The target is ATP-binding cassette sub-family F member 3-like from Pollicipes pollicipes, and the sequence used may represent a single domain of it.

Target sequence: MAARIVRDAFPHMDEDLFQYVEGVLDSGEEFESGDDVYEAIGGIVEQVAGDDSEHVVRLLCDRVMAQLRVSAPDGHQVANGGRKRLEGA

The site is mostly helical. Target residues L17, Y20, G23, V24, A40, G43 and I44 provide a largely nonpolar surface, with acidic residues around it: D14 and D16 in one group, and E29, E30, E32, D36 and E39 in another.

Starting binder sequence: DEEEKIERLIELVIKLAKRIIKRAIRRLKAAGGNGKARVRIIRRAARLIAHLVRFLIRRVIEELKKAEQ

In silico complex, binder last:
């Protein structure tokens, strides 16, 4: 999940702030760039990261966008090789 | 105090909503009369604003609960 990138960067993030971020990223919105992601969540993430964190938050949003692209082209991530879960279906 | 914190949260939400609307206006101008693109742009802006409003309401309720203790 792309929201994990934000959680990993700010593991002590307030749960309400994280739920906003997760809700936006999981809403099915089509983001075209890291700038789109920043406009959607950047101000909230800056509440955790501090006032002079715009650069760091923009880089984080670029990473979020990269993950969204990986997830979007196939509609889901390909699970093969050693990643196969023990699903007997 | 709680009232000041709530005012700061409202200011944050307004600031973020302005960014969302400004971007949406810019994209609507670029889309022109393309109806599908215009619907998508408006829907995105509305969803983002709805998420901001839910966040604000949740935080206001949390602050009011603290004040009642």
């Amino acid at each position: 999940m792309a929201a994990r990138i934000v959680r990993d960067a700010f593991p002590h993030m307030d749960e309400d702030l994280f739920q906003y971020v997760e809700g936006v990223l999981d809403s099915g919105e089509e983001f075209e760039s890291g700038d789109d992601v920043y406009e959607a969540i950047g101000g909230i993430v800056e509440q955790v990261a501090g006032d002079d964190s715009e650069h760091v938050v923009r880089l984080l949003c670029d990473r979020v966008m990269a993950q969204l692209r990986v997830s979007a082209p196939d509609g889901h991530q390909v699970a093969n090789g050693g990643r196969k879960r023990l699903e007997g279906a | 105090d709680e009232e000041e914190k709530i005012e700061r949260l409202i200011e944050l939400v307004i600031k973020l909503a302005k960014r969302i609307i400004k971007r949406a206006i810019r994209r609507l101008k670029a889309a022109g009369g393309n109806g599908k693109a215009r619907v998508r742009i408006i829907r995105r802006a509305a969803r983002l604003i709805a998420h901001l409003v839910r966040f604000l309401i949740r935080r206001v309720i949390e602050e009011l609960k603290k004040a009642e203790q």

This 69-residue minibinder meets the site with two helices. Structures and outcomes alike are computed rather than measured, with effects on binding inferred from predicted complexes. Each variant is made from the best design so far, called the working design, and compared with it.

The binder is changed by F55L, and what follows for predicted binding is enhancement. On helix 2, F55 lies against target D16, L17, Y20 and I44, whereas leucine keeps only D16. Elsewhere, binder R19 gains a hydrogen bond to target Y38 and a salt bridge to E46, while binder R23 and R27 lose contacts with target D36 and E32. The smaller side chain may let the helices settle differently, since the local contacts alone do not explain the gain. F55L is carried forward.

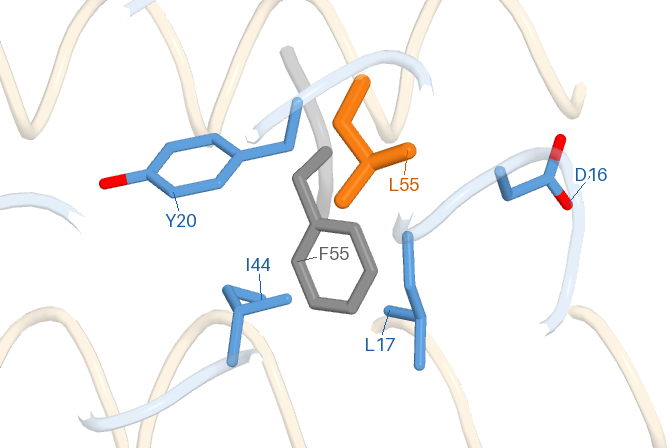
F55L beside target D16, L17, Y20 and I44, with the old side chain gray, the new one orange and target residues blue. Throughout, dashed lines are the polar contacts of just the one model drawn; the discussion ignores those that don't recur across predictions.

What is modeled next is L12P/R19W/R47I, and it appears to impair binding severely. Beforehand, binder L12 rests on target Q47, binder R19 engages target Y38 and E46, and binder R47 pairs with target E29. Afterwards, the binder cannot be placed reliably. Proline may disrupt helix 1, and two salt-bridging arginines are gone, but the effects cannot be separated. The variant is dropped.

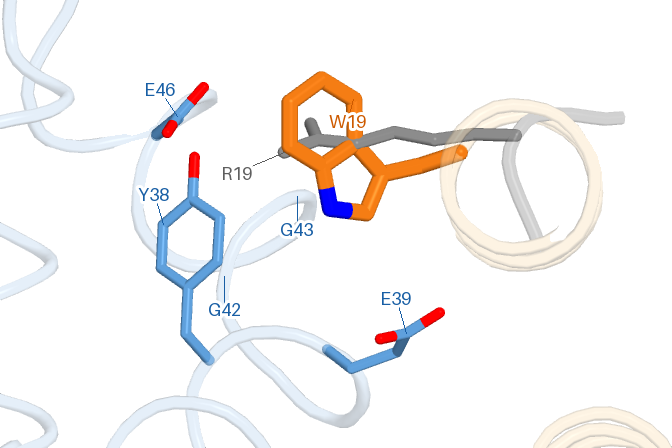
R19W with target Y38, E39, G42, G43 and E46.

With L52D, the binder may well bind far less avidly, according to the prediction. L52 on helix 2 sits against target Y20, and with aspartate there the model finds no dependable arrangement of the complex. The likely cost is a charge placed against an aromatic ring, partly away from water. Leucine stays.

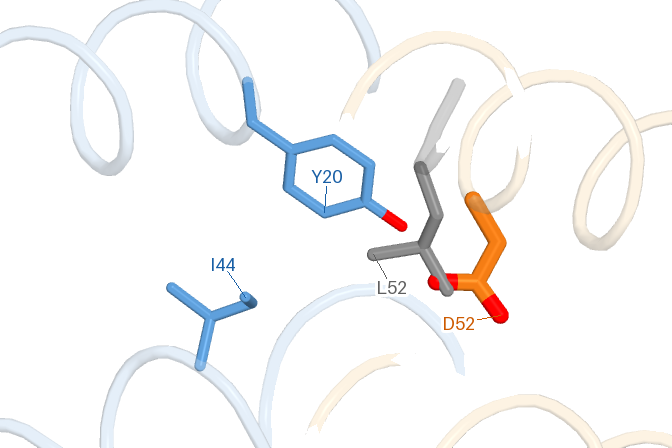
L52D with target Y20 and I44.

The change L48F brings a predicted impairment of binding. L48 on helix 2 fits against target V24 and A40. Phenylalanine keeps A40 but leaves V24 and reaches E29, F31 and E39. Binder R44 no longer rests on target E29, although binder R40 gains a salt bridge to target E32. The ring seems too bulky for this spot and is not kept.

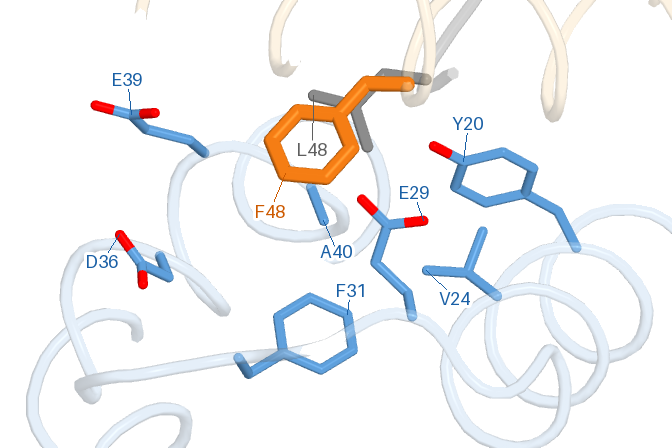
L48F among target Y20, V24, E29, F31, D36, E39 and A40.

Modeling E62R suggests that it enhances binding. E62, late in helix 2, has no consistent partner in the working design, and in the starting design it lies near the like charge of target D16. Arginine forms a salt bridge with that aspartate, plausibly turning a mismatch into an attraction. Binder R44 and H51 also pick up target F31 and G23, respectively, while binder R19 loses its hydrogen bond to target Y38. E62R joins the working design.

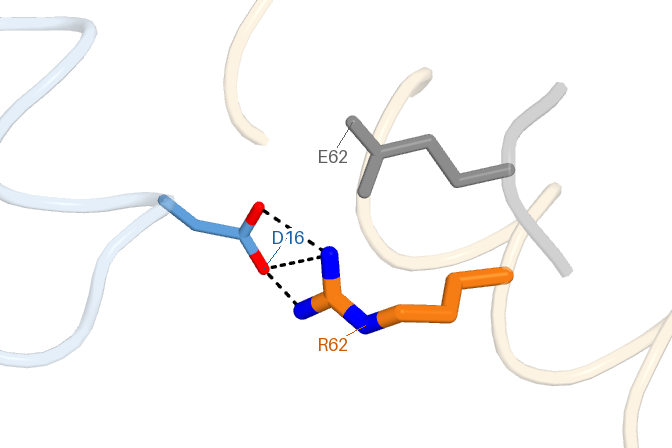
E62R with target D16.

With I6V, the binder is expected to bind much as before. Neither side chain makes lasting contact with the target from this early position in helix 1, so removing a methyl group probably matters little. The working design retains I6.

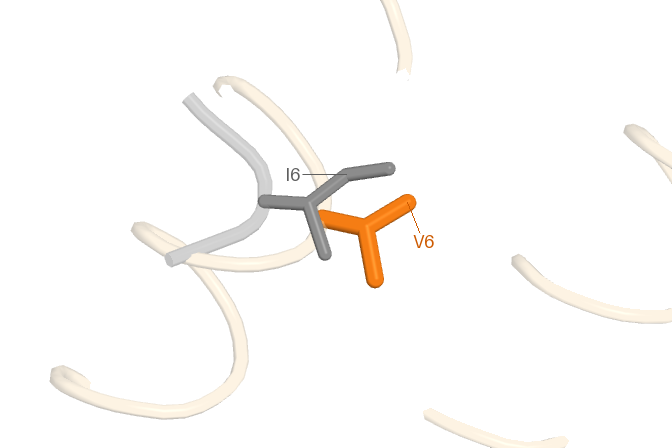
I6V, with no target residue near enough to be drawn.

The binder is changed by L9M, and computed binding improves. Both residues only graze target L17 from helix 1, so the direct contact offers little explanation. A salt bridge appears further along, between binder R27 and target E39, which may reflect a small shift of the helix. L9M is adopted.

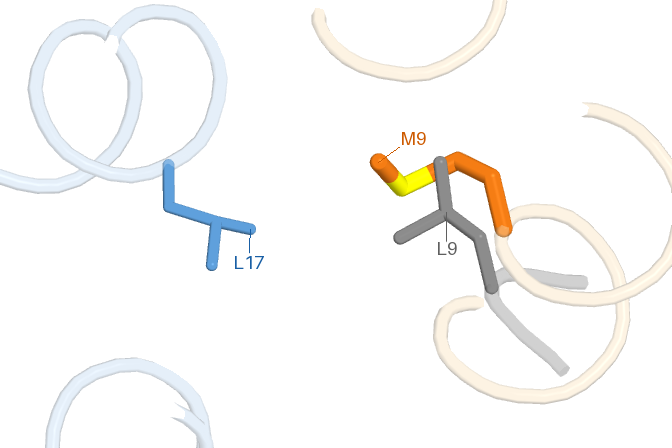
L9M with target L17.

L48F is modeled on this updated design, and it appears to impair binding greatly. The ring keeps target V24 and A40 and adds E29 and F31, while binder R44 loses its contact with F31. Touching more residues is not the same as fitting better, and the ring may be crowding the neighboring arginine. L48 remains.

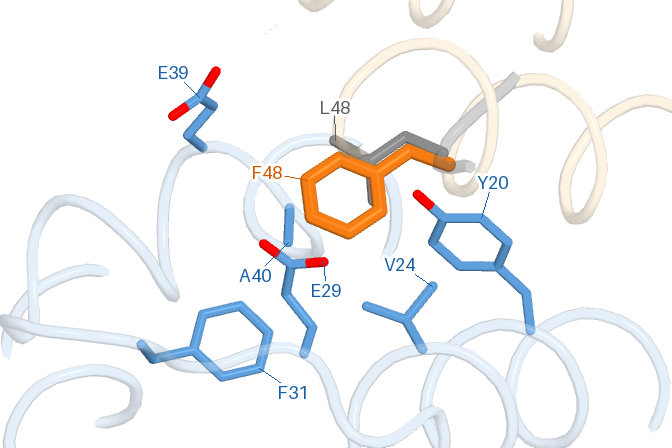
L48F with target Y20, V24, E29, F31, E39 and A40.

With I20H/R59L/I61E, the prediction is that the binder may well bind more avidly. On helix 1, I20 has no regular target contact, and histidine just brushes target E39. On helix 2, R59L trades salt bridges to target D14 and D16 for a faint touch on D16, while position 61 stays unengaged.

Elsewhere, binder M9 settles onto target D14 and L17, and binder L12 onto target I44. The salt bridges from binder R19 to target E46 and from binder R27 to target D36 disappear, as does the contact of binder R44 with target F31. Closer packing of helix 1 may outweigh these losses, though no single change can be credited. All three are carried forward.

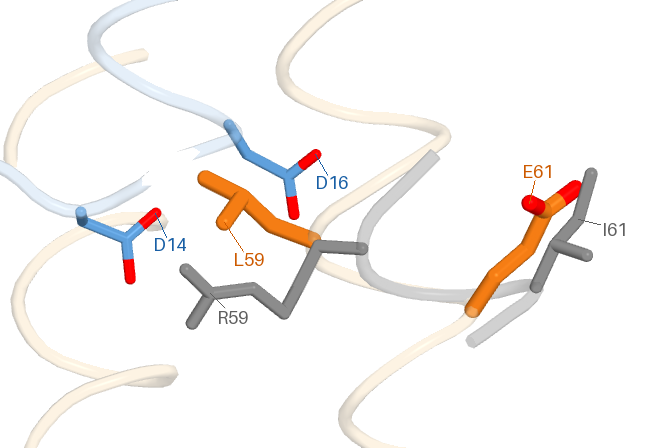
R59L and I61E with target D14 and D16.

The new working design is changed by L52D, and what follows is a large predicted impairment. Aspartate still lies against target Y20, as leucine does, and even hydrogen bonds to it. However, binder M9 leaves target D14 and L17, and binder R23 no longer rests on target E39. New contacts from binder L16, R27 and H51 to target Y20, E32 and G23, respectively, suggest a shifted fit. One hydrogen bond probably cannot repay the cost of burying a carboxylate, and the change is discarded.

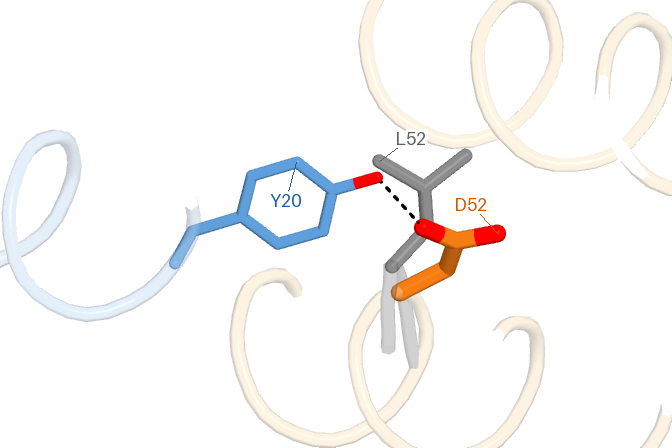
L52D with target Y20.

What is modeled in this case is L16D, and it appears to leave binding essentially unaffected. L16 on helix 1 covers target G43 and I44, while aspartate only skims these and Y20. Binder H20 comes to rest on target A40, which may compensate. The working design keeps leucine.

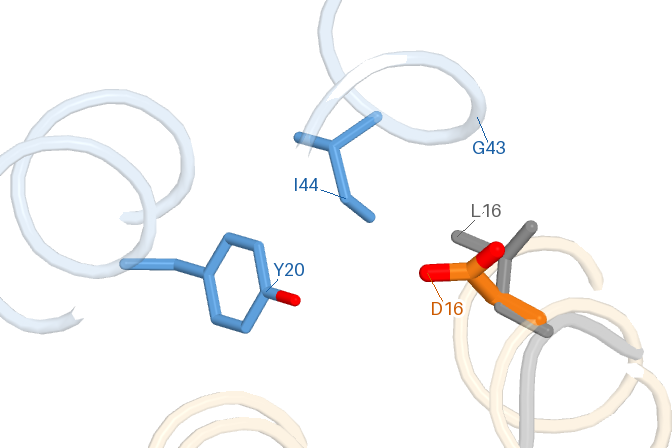
L16D with target Y20, G43 and I44.

With L48F in the present background, the binder is predicted to bind less avidly. Phenylalanine holds target A40 but exchanges V24 for E29 and F31, with no contacts altered elsewhere. This points to a poor local fit for the larger side chain, and L48 is retained.

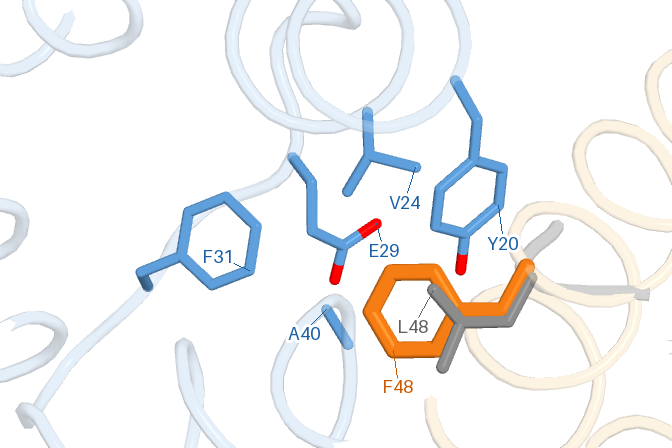
L48F with target Y20, V24, E29, F31 and A40.

The binder is changed by L16W, and computed binding falls sharply. Tryptophan keeps target G43 but loses I44. Glycine leaves the target's helical backbone exposed here, probably offering no recess for an indole. Since the smaller aspartate is tolerated, bulk is a likelier cause than the loss of leucine's packing. The change is set aside.

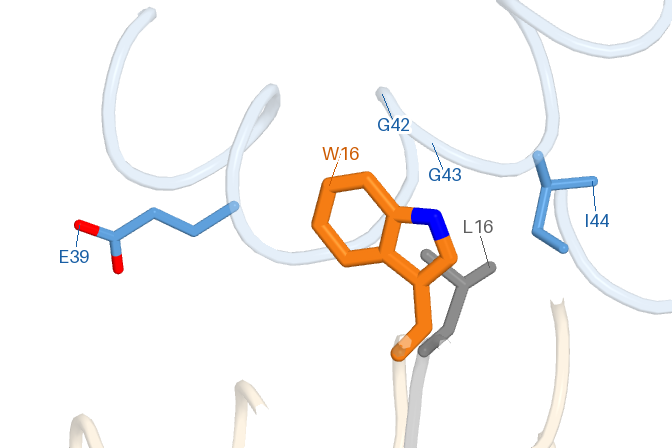
L16W with target E39, G42, G43 and I44.

Modeling R62P indicates that it strongly impairs binding. By this stage R62 bridges to both target D14 and D16, and proline holds neither. Binder R58 also lets go of target D16, although binder L59 now leans on it. Lost charge pairing and distortion of helix 2 could both contribute. R62 stays.

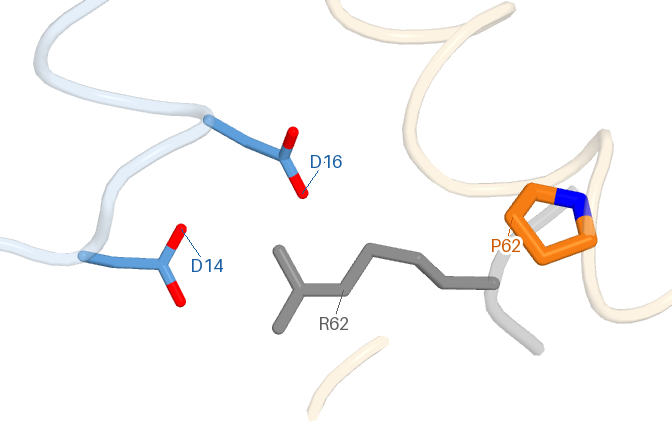
R62P with target D14 and D16.

With A37E/L48F/L52D, the modeled binder may well bind far less avidly. Position 37 on helix 2 has no stable target contact in either form. Binder F48 adds target E29 to V24 and A40, and binder D52 replaces packing against target Y20 with a hydrogen bond. Binder M9 loses target D14 and L17, and binder R58 loses target D16, while binder H20 and R26 gain polar links to target A40 and E39. L48F and L52D are each unfavorable alone and probably account for the result, leaving the effect of A37E unknown. None is kept.

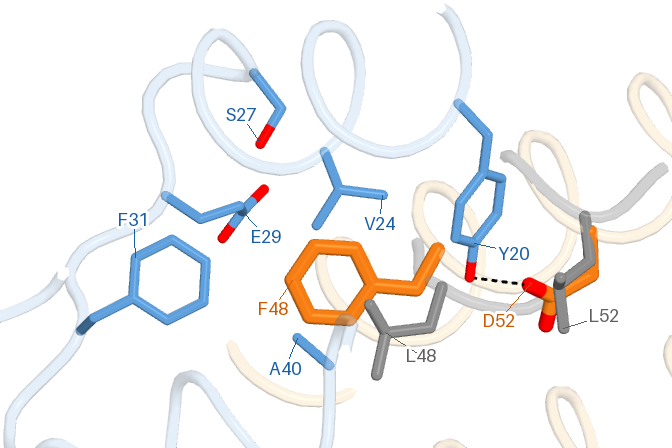
L48F and L52D with target Y20, V24, S27, E29, F31 and A40.

The binder is changed by L12M/L16R/R47K, and the predicted consequence is weaker binding. Methionine preserves the contacts of L12 with target I44 and Q47. Arginine at 16 keeps target G43 but loses I44, and lysine at 47 gives up the salt bridge to target E29 for glancing contact with S27 and E29. The latter two changes look the more costly, but neither is tested alone. The working design stands.

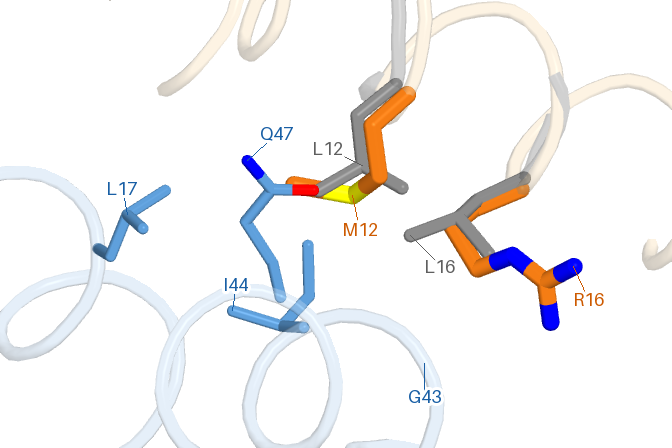
L12M and L16R with target L17, G43, I44 and Q47.

The best design overall carries L9M/I20H/F55L/R59L/I61E/E62R. Its predicted binding is far better than that of the starting binder, and its interface is modeled with confidence.

Final sequence: DEEEKIERMIELVIKLAKRHIKRAIRRLKAAGGNGKARVRIIRRAARLIAHLVRLLIRLVERELKKAEQ

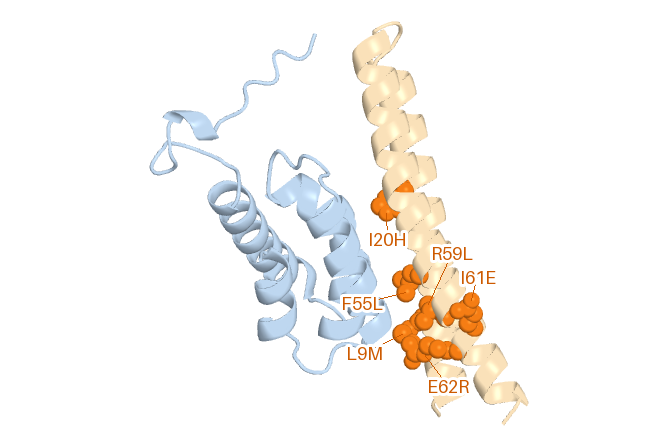
The whole final complex, with the target pale blue, the binder pale orange and side chains that differ from the start as orange spheres.

For this target, the predictions favor medium-sized nonpolar side chains at the center of the interface and arginines facing the acidic edges. On binder helix 2, that means L48 against target V24 and A40, L52 against Y20, and L55 against D16, L17 and Y20. Binder H51, never varied, also lies across target Y20, G23 and V24. On helix 1, binder M9 meets target D14 and L17, and binder L12 meets I44 and Q47. Binder position 16, over target G43 and I44, accepts either leucine or aspartate.

At the edges, the predictions favor arginine at binder position 62 for target D14 and D16, whereas binder R59 appears dispensable, at least alongside I20H and I61E. Binder R27, R40, R44 and R47 pair with the target group of E29, E32, D36 and E39, although their separate contributions are untested. The models argue against aromatic bulk at binder positions 16, 48 and 55, aspartate at 52, and proline at 62 or, less certainly, at 12.